# Sequential edits to a minibinder against a DUF3907 family protein

## Starting design and its placement

The target is a DUF3907 family protein from Scopulibacillus, and the binder is a 93-residue helical minibinder. Every structure and every outcome below is computed; nothing here has been measured.

Target sequence: MDTPHDKRVDGVKRILQHVSSVLENYLEETTVSMLIEEKNDVEKKDYQAVLSSIRRLSVHVEDSIDLCDRLSRSAYLSEAAKNKAFKKLYVHCVEAFYNPKNDAWKENSRASYSNKMGIEFNRPVGGSLIELMKTISPDFDKLREELEIYEHQF

Starting binder sequence: SDFLEQMLDVVKIFLFVFSDDDEEAKRIFEKVYKKAKKNGITNVADLLILVVEEAGLSEEDGQILLRFFGPDDGDSEFDLSSLLAFLKNKYSQ

The predicted pose of the binder on its target:
Amino acid sequence: MDTPHDKRVDGVKRILQHVSSVLENYLEETTVSMLIEEKNDVEKKDYQAVLSSIRRLSVHVEDSIDLCDRLSRSAYLSEAAKNKAFKKLYVHCVEAFYNPKNDAWKENSRASYSNKMGIEFNRPVGGSLIELMKTISPDFDKLREELEIYEHQF
Amino acid sequence: SDFLEQMLDVVKIFLFVFSDDDEEAKRIFEKVYKKAKKNGITNVADLLILVVEEAGLSEEDGQILLRFFGPDDGDSEFDLSSLLAFLKNKYSQ
């Protein structure tokens, strides 16, 4: 009963579950006050924007896990609809990570040569945010590799 | 009811795929889900009509919704005639 789509959905879901766990743990344990104490030359509003973007990303990841669950169990979904769903996963998660709406960070085109986070913060933030992004960036690199073929479907 | 839940999964996927506003898509799905359960909807055509009404779908988008349902097995036995008649009547005004 394992179609190519079923194996892909399972792989994507496992990556997203790891990302969700990391993001939820970070958000539960981290406050703006803690970030300021770590590095106080970044303004409170900038830390608030970064945390807001991380919360938005967590919601996108949760939505995508729900989509994966529905894809896995639906017997009535056409193959064309599955392809469109994978395209939406790419846009909703992968693009959301590399190009957040709040402009809190941006894609780091030199990630393979420099710090390997995949993104670059717009402010010189402290180590805990750097470590968070280093932890999840390989997951998003893998998601991009799995899903980028769907970006421009026929 | 298991059948209805699987149809609702297809509807959720459709709304997620076609919405530019994810919060609006969630609100629409919640309305559809609640109304389908409350009204005891038991067939696909009534569910699809409900989706067309709640989401304000154009005729074109309604036809796309129909294609989300799996013709790959050669099974097209959702009651498409009722939905097509509804769409035709809605858009002839």
């Amino acid at each position: 009963m394992d179609t190519p789509h079923d194996k892909r959905v399972d792989g994507v879901k496992r990556i997203l579950q790891h990302v969700s766990s990391v993001l939820e743990n970070y958000l539960e344990e981290t406050t703006v006050s803690m970030l300021i104490e770590e590095k106080n030359d970044v303004e409170k509003k900038d830390y608030q924007a970064v945390l807001s973007s991380i919360r938005r990303l967590s919601v996108h990841v949760e939505d995508s896990i729900d989509l994966c669950d529905r894809l896995s169990r639906s017997a009535y979904l056409s193959e064309a609809a599955k392809n469109k769903a994978f395209k939406k996963l790419y846009v909703h998660c992968v693009e959301a990570f590399y190009n957040p709406k709040n402009d809190a960070w941006k894609e780091n085109s030199r990630a393979s040569y420099s710090n390997k986070m995949g993104i670059e913060f717009n402010r010189p933030v402290g180590g805990s945010l750097i470590e968070l992004m280093k932890t999840i960036s390989p997951d998003f690199d893998k998601l991009r590799e799995e899903l980028e073929i769907y970006e421009h479907q026929f | 009811s298991d059948f209805l839940e699987q149809m609702l999964d297809v509807v959720k996927i459709f709304l997620f795929v076609f919405s530019d506003d994810d919060e609006e898509a969630k609100r629409i799905f919640e309305k559809v889900y609640k109304k389908a359960k409350k009204n005891g909807i038991t067939n696909v055509a009534d569910l699809l009509i409900l989706v067309v009404e709640e989401a304000g779908l154009s005729e074109e988008d309604g036809q796309i919704l129909l294609r989300f349902f799996g013709p790959d097995d050669g099974d097209s036995e959702f009651d498409l005639s009722s939905l097509l008649a509804f769409l035709k009547n809605k858009y002839s005004q």

In the starting model, binder helix 1 supplies most of the interface. Its F3, Q6, M7 and V10 lie against target Y76, with V10 also reaching L77. D9 forms salt bridges with target R70 and R73, and K12 pairs with D66 while sitting close to the like-charged R70. I13 covers L67, R70, L71 and L77. F16 rests among D63, L67, K88 and H92, and its backbone hydrogen-bonds to K88. V17 and F18 lie near K84.

Binder helix 2 adds salt bridges from D22 to K88 and from K26 to D63. At the end of helix 4, F68 covers A81 and K84, while the backbones of R67, F68 and G70 hydrogen-bond along the target loop at Y76 and S78. F78, in a binder loop, also touches Y76.

Each trial below is compared with the reference, meaning the best design so far.

## Trial 1: D9E+F78I

Binding of the binder after D9E+F78I is predicted to be far worse than that of the reference, which stays unchanged. D9 is the helix 1 acid paired with target R70 and R73; F78 is the loop aromatic on Y76. E9 keeps the negative charge but is longer, and I78 is greasy but not aromatic. The variant's model settles on no definite placement, so neither edit can be singled out.

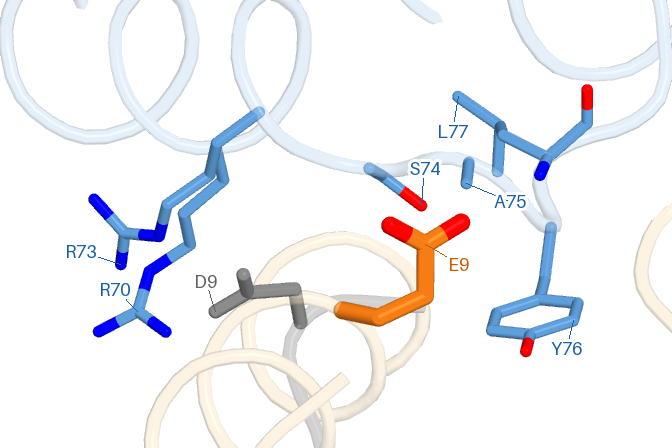
D9E laid onto the earlier pose, with the old side chain in gray, the new one in orange and target residues R70, R73, S74, A75, Y76 and L77 in blue. Here and below, any dashes link polar atoms that lie close in one sampled model; the text follows the consensus of the predictions, so the two can differ.

## Trial 2: F16L+F68D

Taken on its own, the F16L+F68D variant may well bind the target much less tightly than the reference, by prediction. The reference is kept. L16 retains the backbone hydrogen bond to K88 but loses the side-chain contacts with D63, L67, K88 and H92. D68 gains a salt bridge with K84 yet gives up the packing on A81 and K84. Contacts from V10 and G70 to Y76 vanish too. A likely reason is that one new charge pair does not repay the lost aromatic surface.

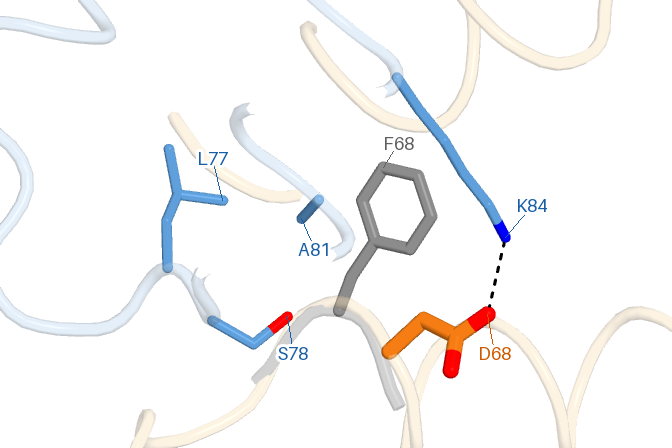
F68D beside target residues L77, S78, A81 and K84.

## Trial 3: D9A+F16Y+K26I+R67Y

Variant D9A+F16Y+K26I+R67Y -> a large predicted affinity loss, and the reference stands. A9 and I26 remove the charges that pair with target R70 and R73 and with D63. Y16 adds a hydroxyl to the ring among L67, K88 and H92, and Y67 replaces a residue whose backbone bonds to S78. No settled interface emerges from the model. Losing both sets of opposite charges probably contributes, though the shares cannot be divided.

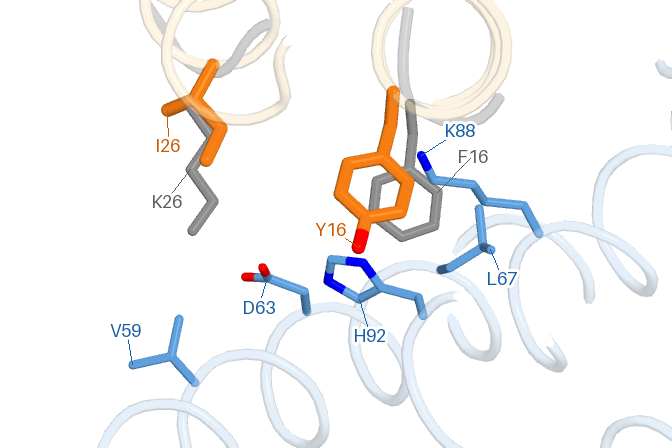
F16Y and K26I laid onto the earlier pose, with target residues V59, D63, L67, K88 and H92.

## Trial 4: F3W+M7F+F16Q+D72H

The F3W+M7F+F16Q+D72H variant is set against the reference, and its predicted binding to the target is found to be far inferior. The reference does not change. F3 and M7 both lie on target Y76, and F16 fills the site around L67 and H92; D72, in a loop, only grazes E79. W3 and F7 stay hydrophobic, whereas Q16 puts a polar group where an aromatic ring sat. That swap is a plausible weak point, but the model offers no firm interface to confirm it.

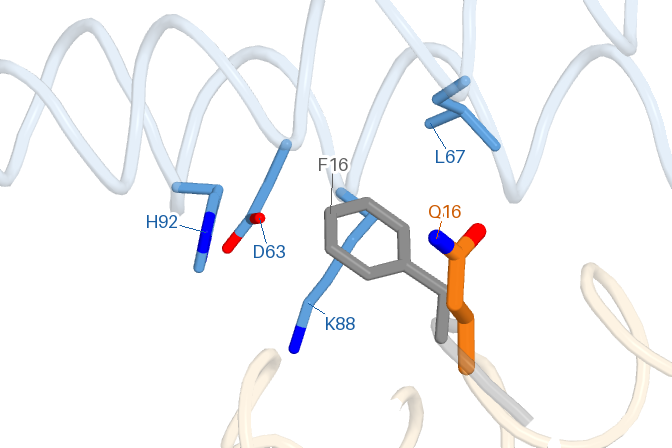
F16Q laid onto the earlier pose, with target residues D63, L67, K88 and H92.

## Trial 5: F3M+Q6D+D9K+F18W

Binding of the binder after F3M+Q6D+D9K+F18W is predicted to be far worse than that of the reference, which is retained. F3 and Q6 touch target Y76, D9 pairs with R70 and R73, and F18 lies on K84. K9 reverses the charge facing two arginines, so repulsion is a reasonable inference. M3, D6 and W18 change size or charge at the same time, and the binder's placement is left uncertain.

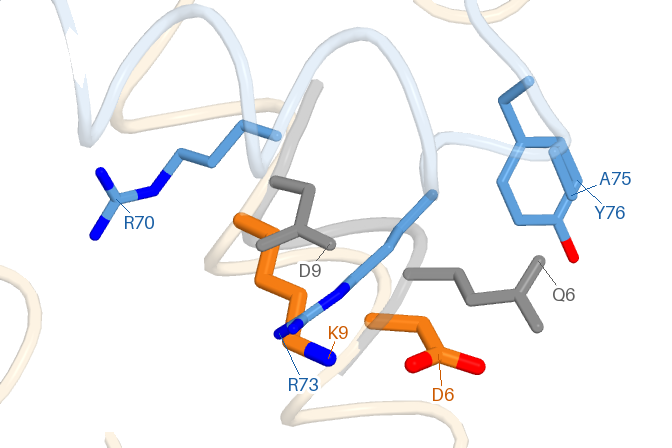
D9K and Q6D with target residues R70, R73, A75 and Y76.

## Trial 6: K26W+F78W

Taken on its own, the K26W+F78W variant may well bind the target far less tightly than the reference, according to the prediction. The reference carries on. K26, on helix 2, forms a salt bridge with target D63, which uncharged W26 cannot replace. W78 keeps an aromatic side chain near Y76 but a bulkier one. The lost charge pair may matter; with no dependable pose, the two edits remain entangled.

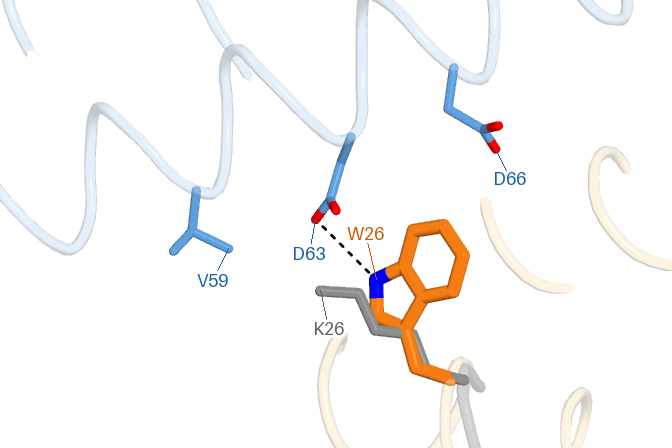
K26W with target residues V59, D63 and D66.

## Trial 7: Q6T+D9T+F16L+D72L

Variant Q6T+D9T+F16L+D72L -> a large predicted affinity loss; the reference is not replaced. T6 is smaller than the glutamine on target Y76, T9 has no charge to offer R70 and R73, and L16 lacks the ring that sits by L67 and H92. D72 has only a marginal contact with E79. The prediction finds no clear docking, and the missing acid and aromatic ring are the likeliest contributors.

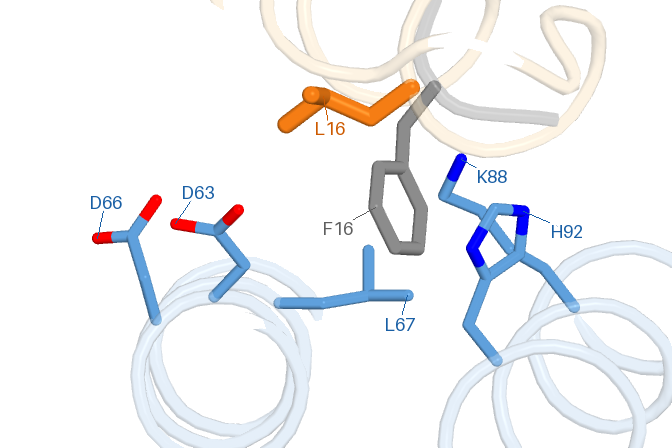
F16L with target residues D63, D66, L67, K88 and H92.

## Trial 8: R67S+G70D

The R67S+G70D variant is set against the reference, and its predicted binding is found to be superior. Both edits carry forward. S67, near the end of helix 4, keeps the backbone hydrogen bond to target S78 that R67 made. D70, in the following loop, keeps the backbone pairing with Y76 and adds side-chain contact with S78. That added contact may help, but the edits are not separated.

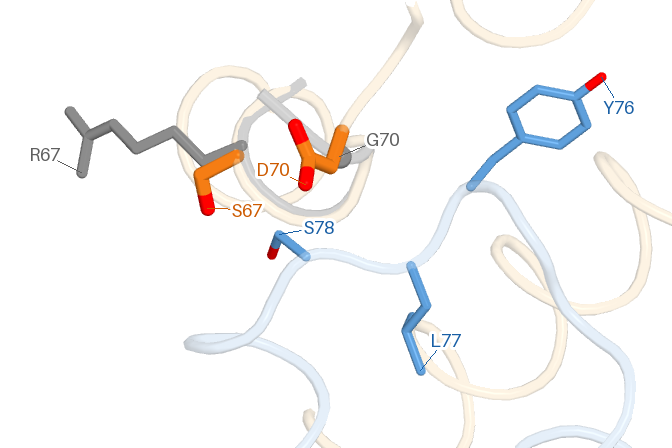
G70D and R67S with target residues Y76, L77 and S78.

## Trial 9: K12Y+D73K

Binding of the binder after K12Y+D73K is predicted to be better than that of the reference, so this variant takes its place. K12 had a salt bridge with target D66 but sat near R70, which carries the same charge. Y12 gives up that bridge and still packs on R70. K73, in a loop, gains slight contact with A75 and Y76. Relief of the repulsion at R70 is a plausible gain, though I13 loses its contact with L71 and S19 its backbone bond to K88.

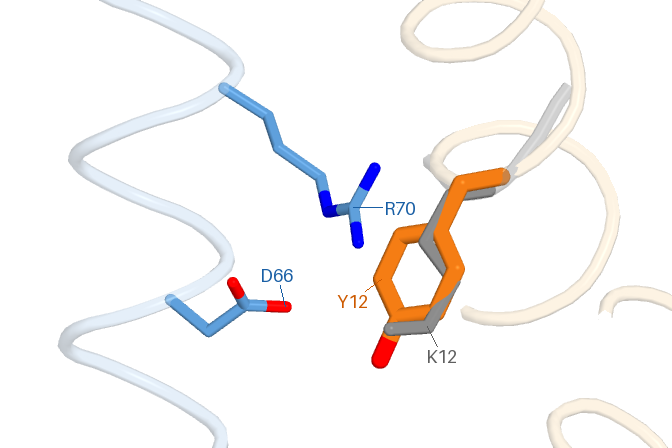
K12Y with target residues D66 and R70.

## Trial 10: M7I+Y12D+K26L+F68V

Taken on its own, the M7I+Y12D+K26L+F68V variant may well bind the target far less tightly than the reference, as modelled. The reference holds. I7 is a branched replacement on target Y76, D12 swaps the ring on R70 for an acid, L26 cannot pair with D63, and V68 is smaller than the phenylalanine on A81 and K84. The pose is unresolved. Lost aromatic surface and the missing lysine charge are likely factors, not proven ones.

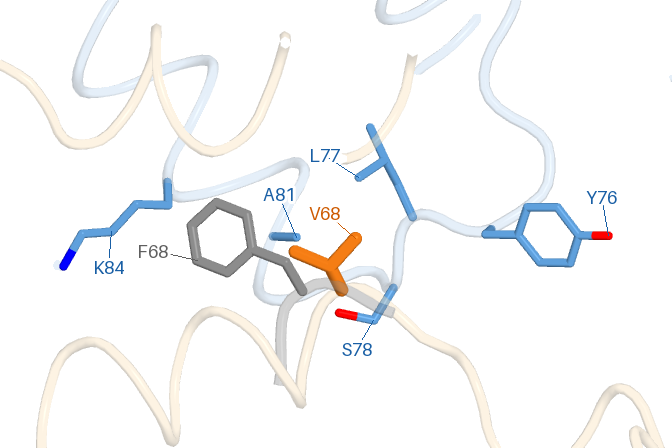
F68V with target residues Y76, L77, S78, A81 and K84.

## Trial 11: D9W+F68G

Variant D9W+F68G -> a large predicted affinity loss, leaving the reference in place. W9 removes the acid that bridges target R70 and R73, and G68 strips away the side chain covering A81 and K84. The model does not show where the binder settles. Both losses plausibly hurt, and this trial cannot rank them.

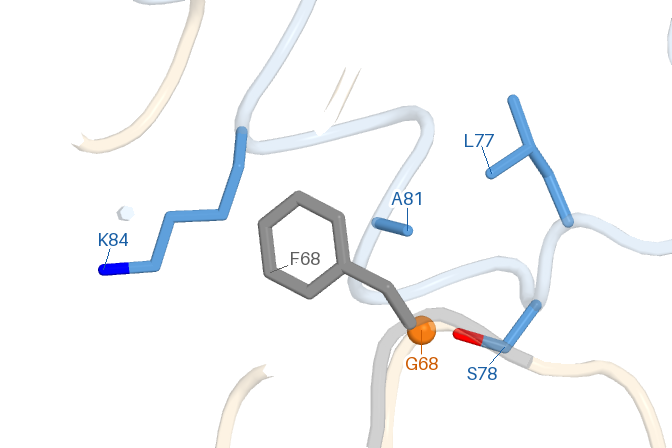
F68G with target residues L77, S78, A81 and K84.

## Trial 12: F18E+D22A+G62A+I64E

The F18E+D22A+G62A+I64E variant is set against the reference, and its predicted binding is found to be superior. All four edits carry forward. In the reference of this stage, F18, G62 and I64 have no steady target contact, while D22 bridges K88 and packs on H92. A22 gives up that bridge and keeps only marginal contact. E64 forms a new salt bridge with K84, and E18 comes near the same lysine. This added negative charge beside a lysine is a likely benefit, with no one edit isolated. A62 still makes no contact.

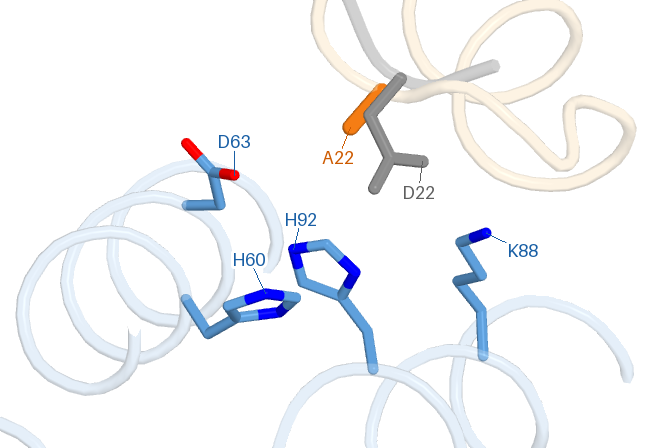
D22A with target residues H60, D63, K88 and H92.

## Trial 13: K35L+F68Y

Binding of the binder after K35L+F68Y is predicted to be about on par with that of the reference, which is kept. K35 lies on helix 2 away from the target, as does L35. Y68 still covers target A81 and K84, adds L77, and retains a backbone hydrogen bond with S78. Keeping an aromatic ring here probably explains why little changes. E18 also gains a salt bridge with K84, without a visible overall benefit.

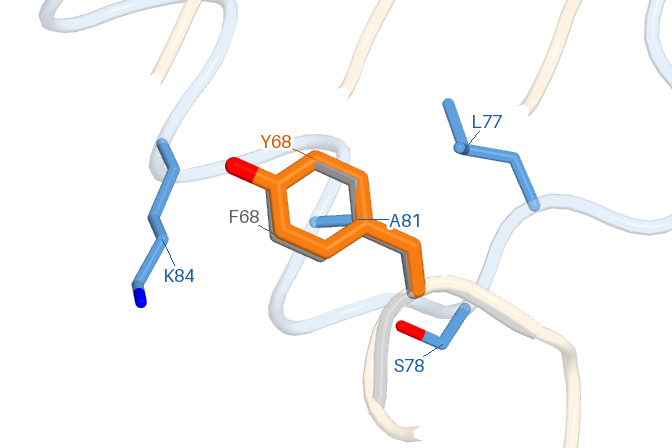
F68Y with target residues L77, S78, A81 and K84.

## Trial 14: F3L+M7L+E23D+S92G

Taken on its own, the F3L+M7L+E23D+S92G variant may well bind the target about as tightly as the reference, by prediction. The reference stays. L3 and L7 both remain on target Y76, so hydrophobic character seems sufficient in this pairing. D23 no longer sits close to the like-charged D63, while position 92 touches nothing before or after.

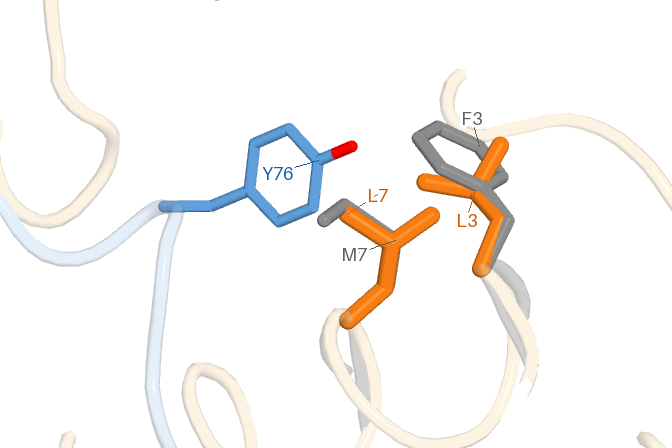
F3L and M7L with target residue Y76.

## Trial 15: V51T+F68Y

Variant V51T+F68Y -> predicted affinity parity, roughly, and the reference is unchanged. V51, on helix 3, has no steady target contact, and neither does T51. Y68 again covers target L77, A81 and K84, and E18 again bridges K84. The likely reading is that the tyrosine ring does the phenylalanine's job.

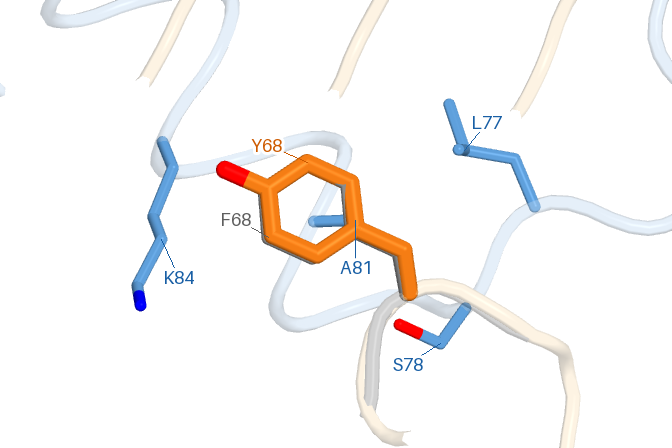
F68Y, here alongside V51T, with target residues L77, S78, A81 and K84.

## Trial 16: M7F+F16Y+A22H+F68L

The M7F+F16Y+A22H+F68L variant is set against the reference, and its predicted binding is found to be inferior. The reference remains. F7 loses steady contact with target Y76, Y16 loses D63 and the backbone bond to K88, and L68 keeps A81 but not K84. H22 gains a hydrogen bond to H92. That polar gain apparently does not offset the weakened hydrophobic contacts, though the edits act together.

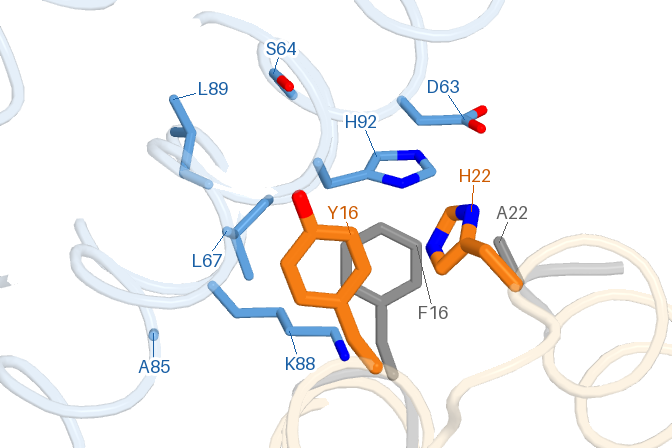
F16Y and A22H with target residues D63, S64, L67, A85, K88, L89 and H92.

## Final design

The best design overall is the variant from trial 12, which combines K12Y, F18E, D22A, G62A, I64E, R67S, G70D and D73K. It is predicted to bind far better than the starting design.

Final binder sequence: SDFLEQMLDVVYIFLFVESDDAEEAKRIFEKVYKKAKKNGITNVADLLILVVEEAGLSEEDAQELLSFFDPDKGDSEFDLSSLLAFLKNKYSQ

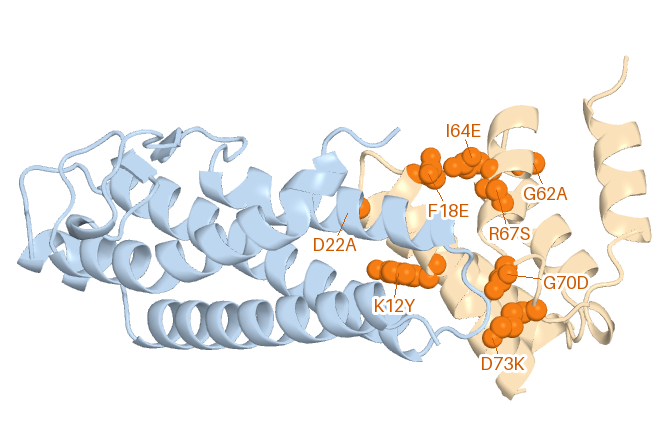
The whole final complex, with the target in pale blue, the binder in pale orange and the side chains that differ from the start as orange spheres.

## What this target wants from a binder

The predictions favor a hydrophobic face on helix 1 against target Y76 and L77, built from positions 3, 7 and 10. Leucine is tolerated at 3 and 7 together; other replacements there appear only in losing combinations. At position 16, the predictions favor phenylalanine among D63, L67, K88 and H92: leucine, tyrosine and glutamine all occur in weaker variants, always with other edits.

Charge should complement the target. Aspartate at 9 suits R70 and R73, and every substitute tried, even glutamate, accompanies a large predicted loss. Lysine at 26 suits D63, and its uncharged replacements fare likewise. Tyrosine at 12 appears to suit R70 better than lysine, and glutamate at 64 offers K84 a partner.

Position 68 favors an aromatic side chain over A81 and K84; phenylalanine and tyrosine look interchangeable, while aspartate, valine, glycine and leucine all sit in weaker variants. Backbone hydrogen bonds from 67, 68 and 70 to the Y76 and S78 loop are worth preserving. Best avoided, on these predictions, are lost charge at 9 or 26, lost aromatic surface at 16 or 68, and new polar contacts bought at the expense of that core. Since most edits came in groups, these remain preferences, not proven rules.